# Antibody variants against lumazine synthase

The target is 6,7-dimethyl-8-ribityllumazine synthase from Actinomycetota.

Target sequence: MSGHTGAIPELPDVDASSVSLGIVVSTWHATICDALLEGALRAAGQLGVTEPVVVRVHGAIEIPVVAQALARKCDAVVALGVVIRGETPHFDYVCDAVTQGLTRVSLDLGTPVANGVLTTNTEQQALARAGLPNSSEDKGAQAAAAALSTALVLRDLAS

Starting antibody Fv, numbered sequentially along each chain: VH: EVQLVESGAEVKKPGSSVKVSCKASGDKFSNFTYSWVRQAPGQGLEWMGGITPFIEYTNYAQKFQGRVTITADESTSTAYMELSSLRSEDTAVYYCAREKYYVSTKSGTGFFLDVWGQGTTVTVSS VL: QSALTQPASVSGSLGQSVTISCTGSSSLDLEYNPVSWYQQHPGKAPNLMIYDSVRASGVSNRFSGSKSGNTASLTISGLQAEDEADYYCSSEDSNGRIVFGGGTKLTVL

The two are predicted to dock like this:
Amino acid sequence: MSGHTGAIPELPDVDASSVSLGIVVSTWHATICDALLEGALRAAGQLGVTEPVVVRVHGAIEIPVVAQALARKCDAVVALGVVIRGETPHFDYVCDAVTQGLTRVSLDLGTPVANGVLTTNTEQQALARAGLPNSSEDKGAQAAAAALSTALVLRDLAS
Amino acid sequence: EVQLVESGAEVKKPGSSVKVSCKASGDKFSNFTYSWVRQAPGQGLEWMGGITPFIEYTNYAQKFQGRVTITADESTSTAYMELSSLRSEDTAVYYCAREKYYVSTKSGTGFFLDVWGQGTTVTVSS
Amino acid sequence: QSALTQPASVSGSLGQSVTISCTGSSSLDLEYNPVSWYQQHPGKAPNLMIYDSVRASGVSNRFSGSKSGNTASLTISGLQAEDEADYYCSSEDSNGRIVFGGGTKLTVL
């Protein structure tokens, strides 16, 4: 049997049980953000990480500084949130601030920071990527898998 | 399993401050969020704020913003709540509680207070 | 006033069932936010009974939680004397702040 419509890709076959994970998630758009967090927690659990540190912030702008605090103490970080064009007159600036901030944190600290912040033109586009029953994508799960897999790659490179 | 043990009862004068402690037993103190909830005599439960000790991230109820300070000490597995500028209406039992998340394929993610301290009675009187 | 509304009191006879309601507001819509239920006996700390529709560890199957639209319900079947307590619903607002209902005193007749 194929997966549901819009099937989410299979998670990597790795064991990340020795990896510490921090998650920062915004509370804006609770339905979408809670779904992103569910996907990330499920994927992390499947890869062996059962109790990551979870920190909730109000909006996407607050994400990079909290991701930085997590990245100083964790082997991997996942950032989750949503920015929808039309809900802020500063859409492009917010998206740039988040993307540049997370990239800077990751490179400055040498810690994988997966960007699971949805940036879409419409709410329906974000819902479609949040891993809900009718979604075509599970960005939260993908971000968690990417962060954990990258942490293992970095560990191998250091060995 | 996990227990939260709070500091003893306190009697305070108006205008002073009180600091209540909450010591957690068990593993992974820093990975959870700890909330403070108070209950005035004959009244309901009122959330004051919480902290995630791992990075000392705090969130406060708007009513208490500016008067409450919540901190944590990872080395002693202890959270603290300090309430300043006390008034008689701050007389209450102050509870700490551990906030835990769950994951459900049906309803998404939720947070709930699964472990509570025994409560600390703070009396504010002249 | 709380963003979550509960009746001040409910009563039921031993062995019967009782339902306690919790209704959200425009600022906290329970259709989209999980609800938890806490039991508090006089002089004691609250205890988690239900989160969403799941019973907490050690909670009797006489307790069940449900939600329809903006209203959550705690149902207690086979009422026993020790069920006499205060019951609080709780949820989170969009800022991650915890909100409690005003509480419902259950009297077992």

Every structure and every effect on binding described here comes from computation, not measurement.

## Trial 1: heavy I55->L / light S94->R

With heavy I55->L in CDR-H2 and light S94->R in CDR-L3, predicted affinity falls sharply from the start. The isoleucine lies against target V55, A69 and L70, while the serine's backbone hydrogen-bonds to target T27. The variant cannot be placed reliably on the target, so either the altered branching or the long, charged arginine could be responsible. The starting design remains the incumbent.

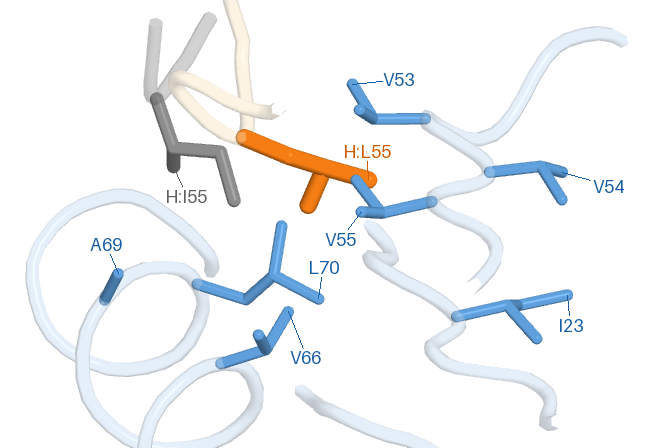
Heavy I55->L is overlaid on the earlier pose, with the old side chain gray, the new one orange and target residues, including V55, A69 and L70, blue. Each close-up shows one of several predicted models, with close polar atoms joined by dashes; the text counts only contacts that most of the models share.

## Trial 2: light G96->F

Light G96->F, in CDR-L3, far outperforms the incumbent in silico. Glycine only grazes target T27, whereas phenylalanine rests against target T27, R56, V57 and H58. The ring probably helps by covering surface that glycine leaves bare. Contacts also shift elsewhere: heavy V103 gains packing with target D34 and L37, while heavy E74 loses its salt bridge to target K73. The edit is carried forward.

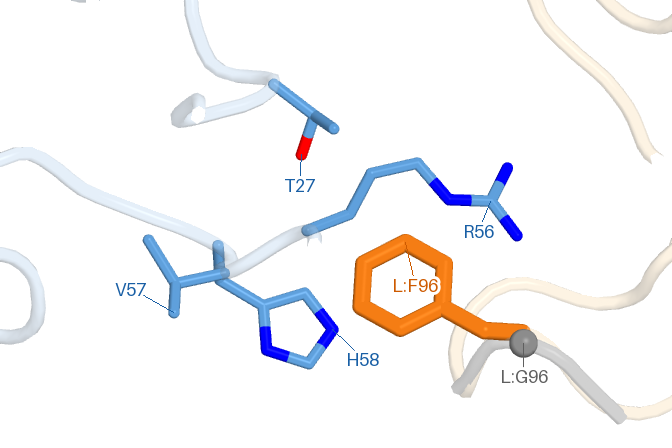
Light G96->F is shown with target T27, R56, V57 and H58, the old binder overlaid on the new pose.

## Trial 3: heavy Y101->R

Predicted affinity falls steeply with heavy Y101->R in CDR-H3. Tyrosine sits against target L41 and V54 and hydrogen-bonds to the backbone of target P52. No dependable pose emerges for arginine, but a charged group is plausibly a poor match for these nonpolar neighbours. The incumbent stays.

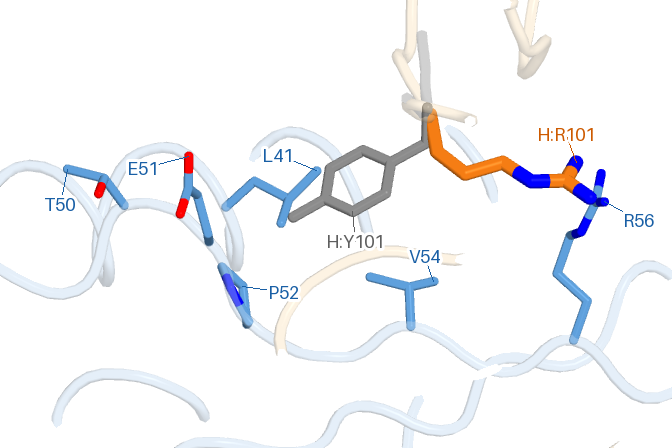
Heavy Y101->R is overlaid on the earlier pose near target L41, P52 and V54.

## Trial 4: heavy Y101->L / light F96->G

The pair heavy Y101->L / light F96->G underperforms in silico and is dropped. Leucine keeps the contact with target V54 but gives up L41 and the hydrogen bond to P52. Glycine removes the ring's packing around target R56. Undoing the gain of trial 2 is a likely cause, so this result says little about leucine alone.

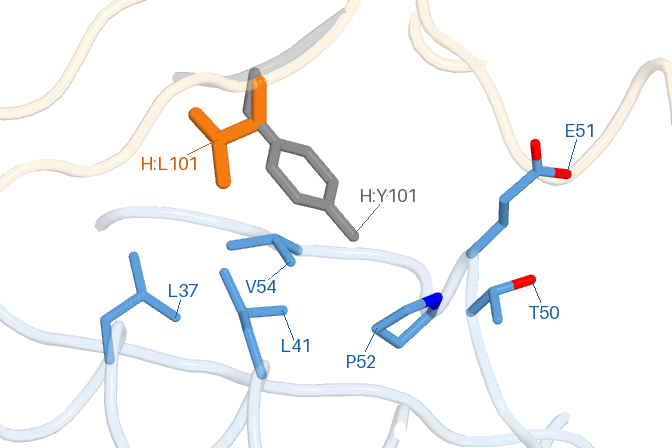
Heavy Y101->L is shown among target L37, L41, P52 and V54.

## Trial 5: light N95->Q

Light N95->Q lengthens a CDR-L3 amide by one methylene, and predicted affinity falls a long way. In the incumbent the asparagine only brushes target H58, and glutamine does the same. The contacts do not explain the loss. Asparagine is retained.

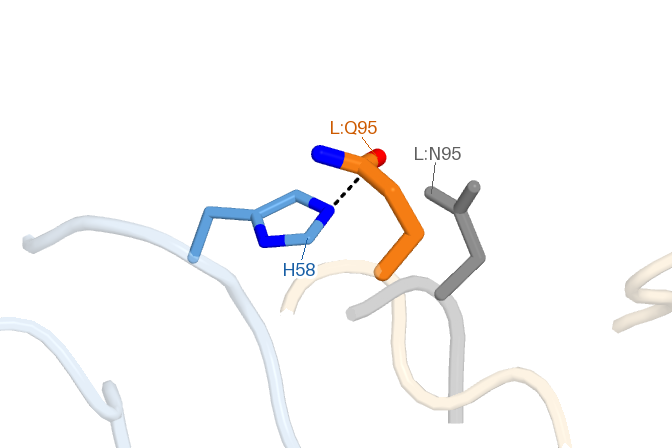
Light N95->Q is shown beside target H58.

## Trial 6: heavy F54->I

With heavy F54->I in CDR-H2, predicted affinity rises strongly. The incumbent's phenylalanine lies against target K73 and C74. Isoleucine contacts target V53 and K73, and its backbone hydrogen-bonds to K73. The salt bridge from heavy E74, in the framework, to target K73 also returns. A smaller, branched hydrophobe may let the loop settle better between the target's strand and helix. This variant becomes the incumbent.

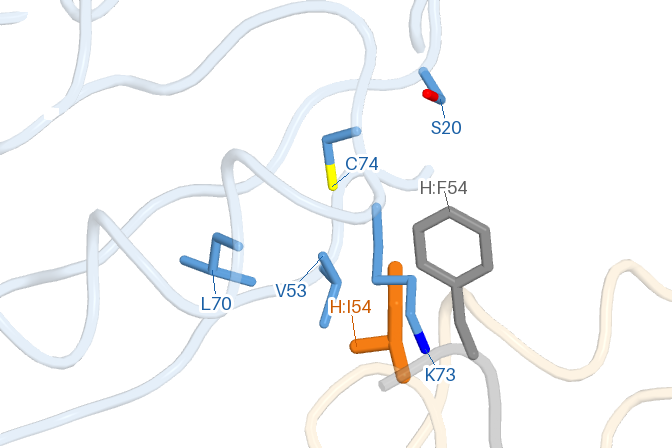
Heavy F54->I is shown with target V53, L70, K73 and C74.

## Trial 7: heavy K100->T / Y101->F

The CDR-H3 pair heavy K100->T / Y101->F underperforms by a wide margin in silico. Threonine forfeits the lysine's salt bridge to target E51. Phenylalanine keeps the packing with target L41 and V54 and adds L37, but the hydrogen bond to P52 disappears. The lost polar interactions are a plausible cause, though the edits cannot be separated. Neither is kept.

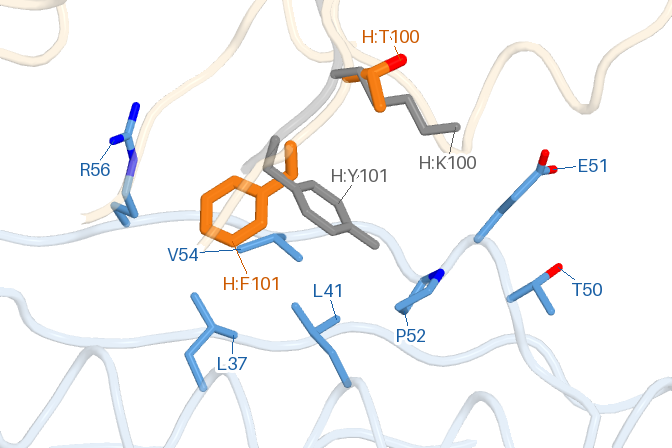
Heavy K100->T / Y101->F is shown with target L37, L41, E51, P52 and V54.

## Trial 8: heavy I55->F

Heavy I55->F brings a large fall in predicted affinity and is set aside. The ring meets the same target residues as isoleucine: V55, A69 and L70. However, heavy I54 loses its backbone hydrogen bond to target K73, and light F96 loses contact with target V57. The extra bulk may disturb how the antibody sits, even though the chemistry remains hydrophobic.

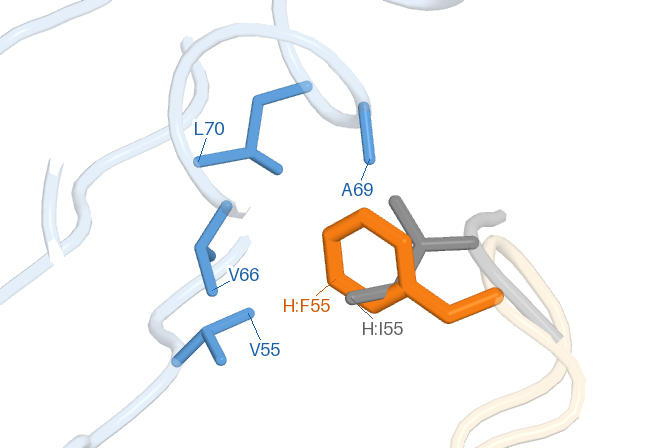
Heavy I55->F is shown with target V55, V66, A69 and L70.

## Trial 9: heavy I55->Q

In silico, heavy I55->Q greatly underperforms the incumbent. The variant has no reliable pose, so its contacts are unknown. Target V55, A69 and L70, which surround the isoleucine, have no side-chain partners for an amide, and burying glutamine there would probably be costly. Isoleucine stays.

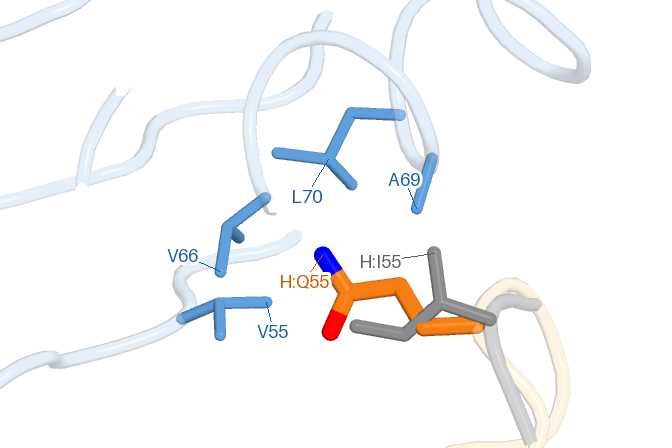
Heavy I55->Q is overlaid on the earlier pose beside target V55, V66, A69 and L70.

## Trial 10: heavy T52->L / Y101->L

When heavy T52->L in CDR-H2 joins heavy Y101->L in CDR-H3, predicted affinity rises. Heavy L52 packs against target V53, which threonine scarcely reaches, while heavy L101 again keeps only target V54. Elsewhere, heavy N31 gains contact with target V53, heavy T105 with target D34, and the backbone of heavy T109 hydrogen-bonds to target R56. Heavy I55 loses target V55, and the heavy E74 salt bridge breaks.

Fuller coverage of target V53 may outweigh these losses, but neither edit is tested alone. Both enter the incumbent.

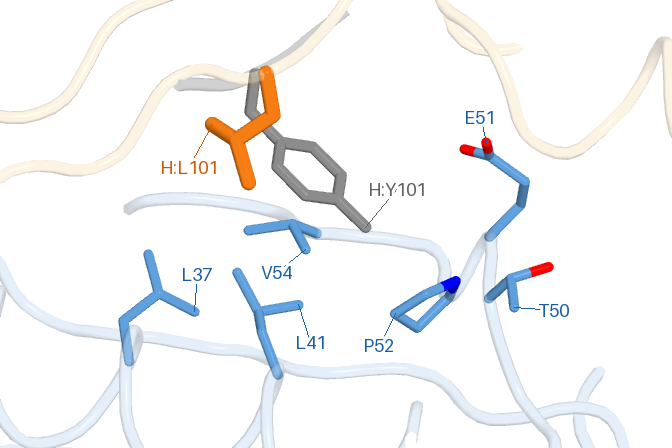
Heavy Y101->L is shown near target L37, L41, P52 and V54.

## Trial 11: heavy F32->R / T109->R

Heavy F32->R / T109->R, in CDR-H1 and CDR-H3, underperforms in silico. Heavy R32 replaces packing against target E51 with a salt bridge. Heavy R109 forms one with target D34, but loses the backbone hydrogen bond to target R56 and brings a positive charge close to that arginine. Repulsion and the cost of desolvating charges may exceed what the bridges return. The incumbent stands.

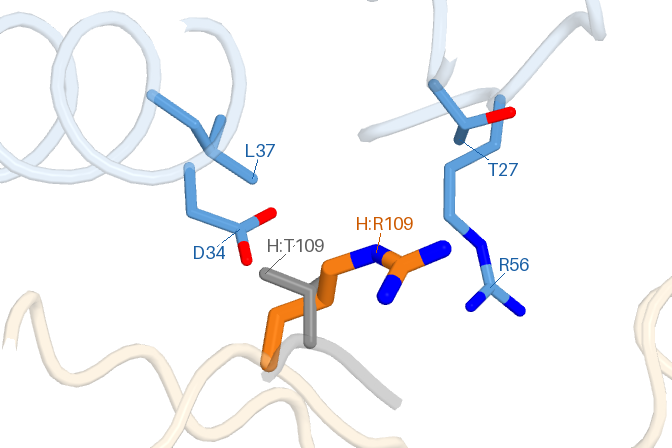
Heavy T109->R is shown with target T27, D34, L37 and R56.

## Trial 12: heavy I55->G

Predicted affinity falls heavily with heavy I55->G. The incumbent's isoleucine leans on A69 and L70 of a target helix, and the glycine variant yields no trustworthy pose. Removing the side chain presumably empties that space and loosens the loop. The edit is discarded.

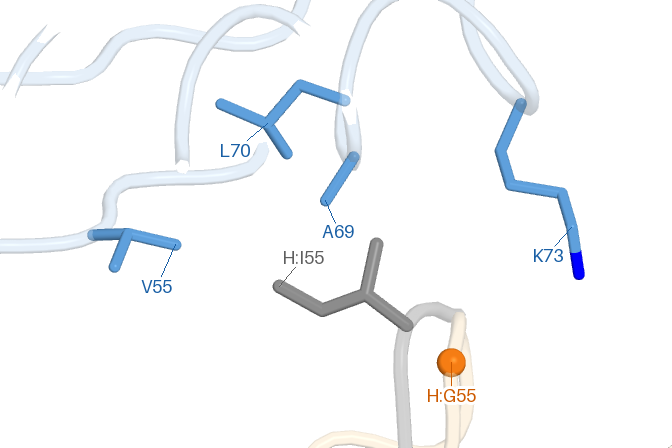
Heavy I55->G is overlaid on the earlier pose near target V55, A69, L70 and K73.

## Trial 13: heavy T105->N / light S94->T

Heavy T105->N / light S94->T leaves predicted affinity about level. In CDR-H3, asparagine preserves the contacts with target D34, A35 and L132 and adds packing and a hydrogen bond with E38. In CDR-L3, the threonine's backbone hydrogen-bonds to target H58, which serine only skims. The new bonds may merely replace bonds to water. The incumbent is unchanged.

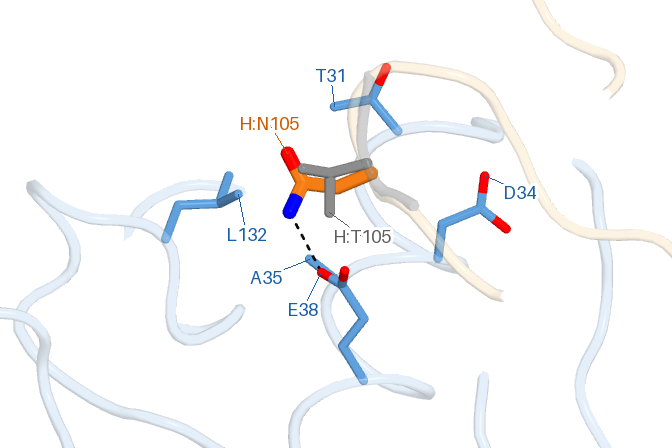
Heavy T105->N is shown with target D34, A35, E38 and L132.

## Trial 14: heavy Y57->N

Heavy Y57->N, in CDR-H2, roughly matches the incumbent in silico and is not adopted. In the starting design this tyrosine packs against target V55, V57 and V66, but in the incumbent it makes only a glancing contact with V55, as does asparagine. The ring seems to contribute little in the present pose.

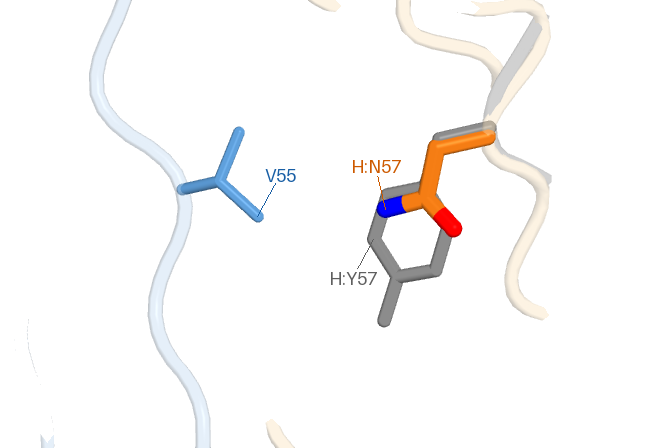
Heavy Y57->N is shown beside target V55.

## Trial 15: heavy F32->Y

Predicted affinity holds steady with heavy F32->Y. Either ring rests against target E51, and tyrosine adds a hydrogen bond to it. A glutamate in a loop is probably well hydrated already, so the added bond may bring little net benefit. Phenylalanine stays.

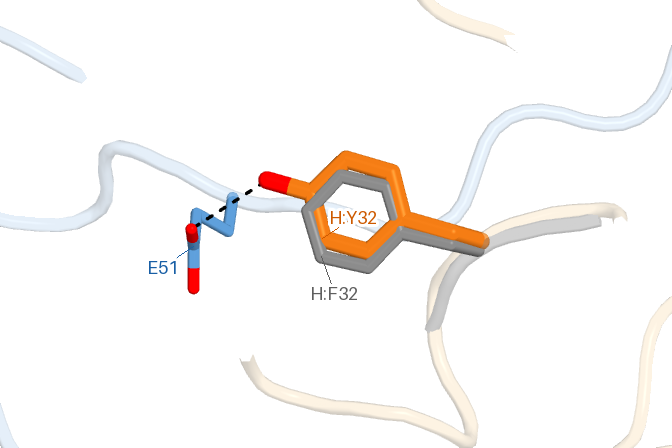
Heavy F32->Y is shown beside target E51.

## Trial 16: heavy T109->S / G110->F

The CDR-H3 pair heavy T109->S / G110->F performs about as well as the incumbent in silico. Serine keeps the hydrogen bond to target D34, although the backbone bond to target R56 is lost. Phenylalanine, like glycine, hardly meets R56, so this ring apparently finds little surface to cover. Neither edit is carried forward.

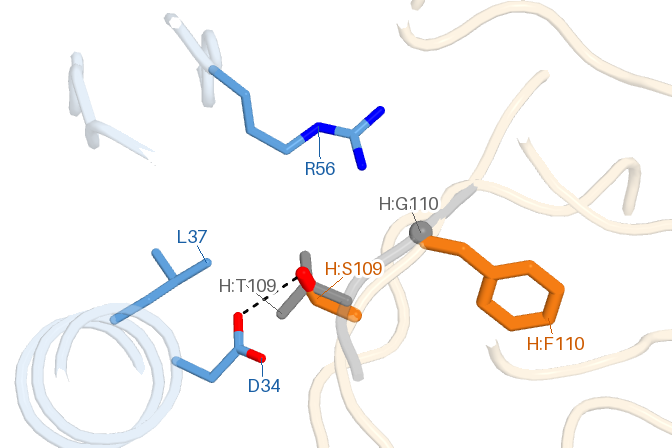
Heavy T109->S / G110->F is shown with target D34, L37 and R56.

## Trial 17: heavy T109->S / light N33->T

With heavy T109->S / light N33->T, predicted affinity is essentially unchanged. Serine again keeps the bond to target D34 and loses the one to R56. Light position 33, in CDR-L1, has no persistent target contact with either side chain. Together with trial 16, this suggests that the methyl group of heavy T109 is dispensable. The incumbent remains.

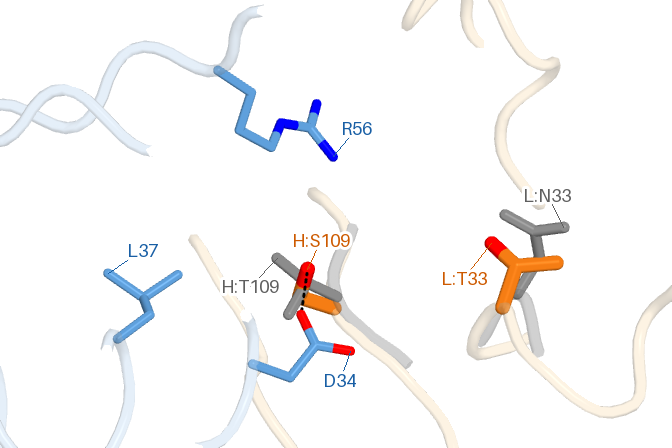
Heavy T109->S / light N33->T is shown with target D34, L37 and R56.

## The final design

The best design in the series is that of trial 10, which carries heavy T52->L / F54->I / Y101->L and light G96->F. It far outperforms the start in silico, and its interface is predicted with confidence.

Final sequence: VH: EVQLVESGAEVKKPGSSVKVSCKASGDKFSNFTYSWVRQAPGQGLEWMGGILPIIEYTNYAQKFQGRVTITADESTSTAYMELSSLRSEDTAVYYCAREKLYVSTKSGTGFFLDVWGQGTTVTVSS VL: QSALTQPASVSGSLGQSVTISCTGSSSLDLEYNPVSWYQQHPGKAPNLMIYDSVRASGVSNRFSGSKSGNTASLTISGLQAEDEADYYCSSEDSNFRIVFGGGTKLTVL

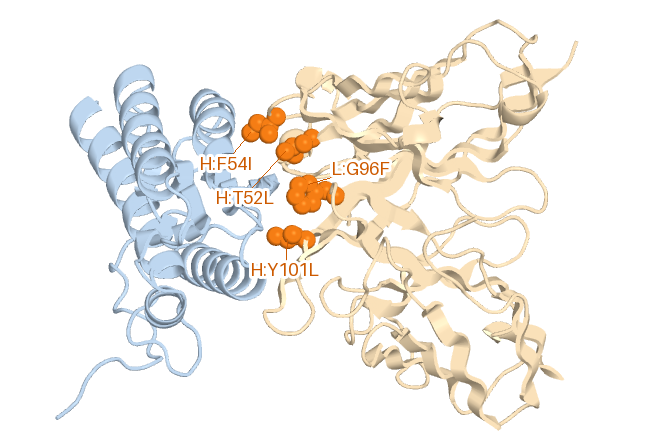
The final complex is shown with the target pale blue, the binder pale orange and the side chains that differ from the start as orange spheres.

## What this target wants from a binder

The predictions favor aliphatic side chains in CDR-H2, facing target V53 and the helix bearing A69, L70 and K73. Isoleucine is preferred to phenylalanine at heavy 54, and to phenylalanine, glutamine or glycine at heavy 55. Leucines at heavy 52 and 101, against target V53 and V54, are favored as a pair. On the light chain, phenylalanine at 96, covering target T27 and R56 to H58, gives a large predicted gain by itself.

Around this packing, the favored design keeps complementary charges, with heavy K100 at target E51 and light E92 at target R56, though neither is tested alone. A small hydroxyl residue at heavy 109 suits the space near target D34 and R56. Heavy V103 and T105 lie along the target helix that carries D34, and heavy F111 rests against target R56.

The predictions argue against arginine at heavy 101, the arginine pair at heavy 32 and 109, and, for unclear reasons, glutamine at light 95. Extra hydrogen bonds to target E38, E51 or H58 bring no evident benefit in these variants. The clearest computed gains come from nonpolar side chains whose size and shape fit the surface in front of them.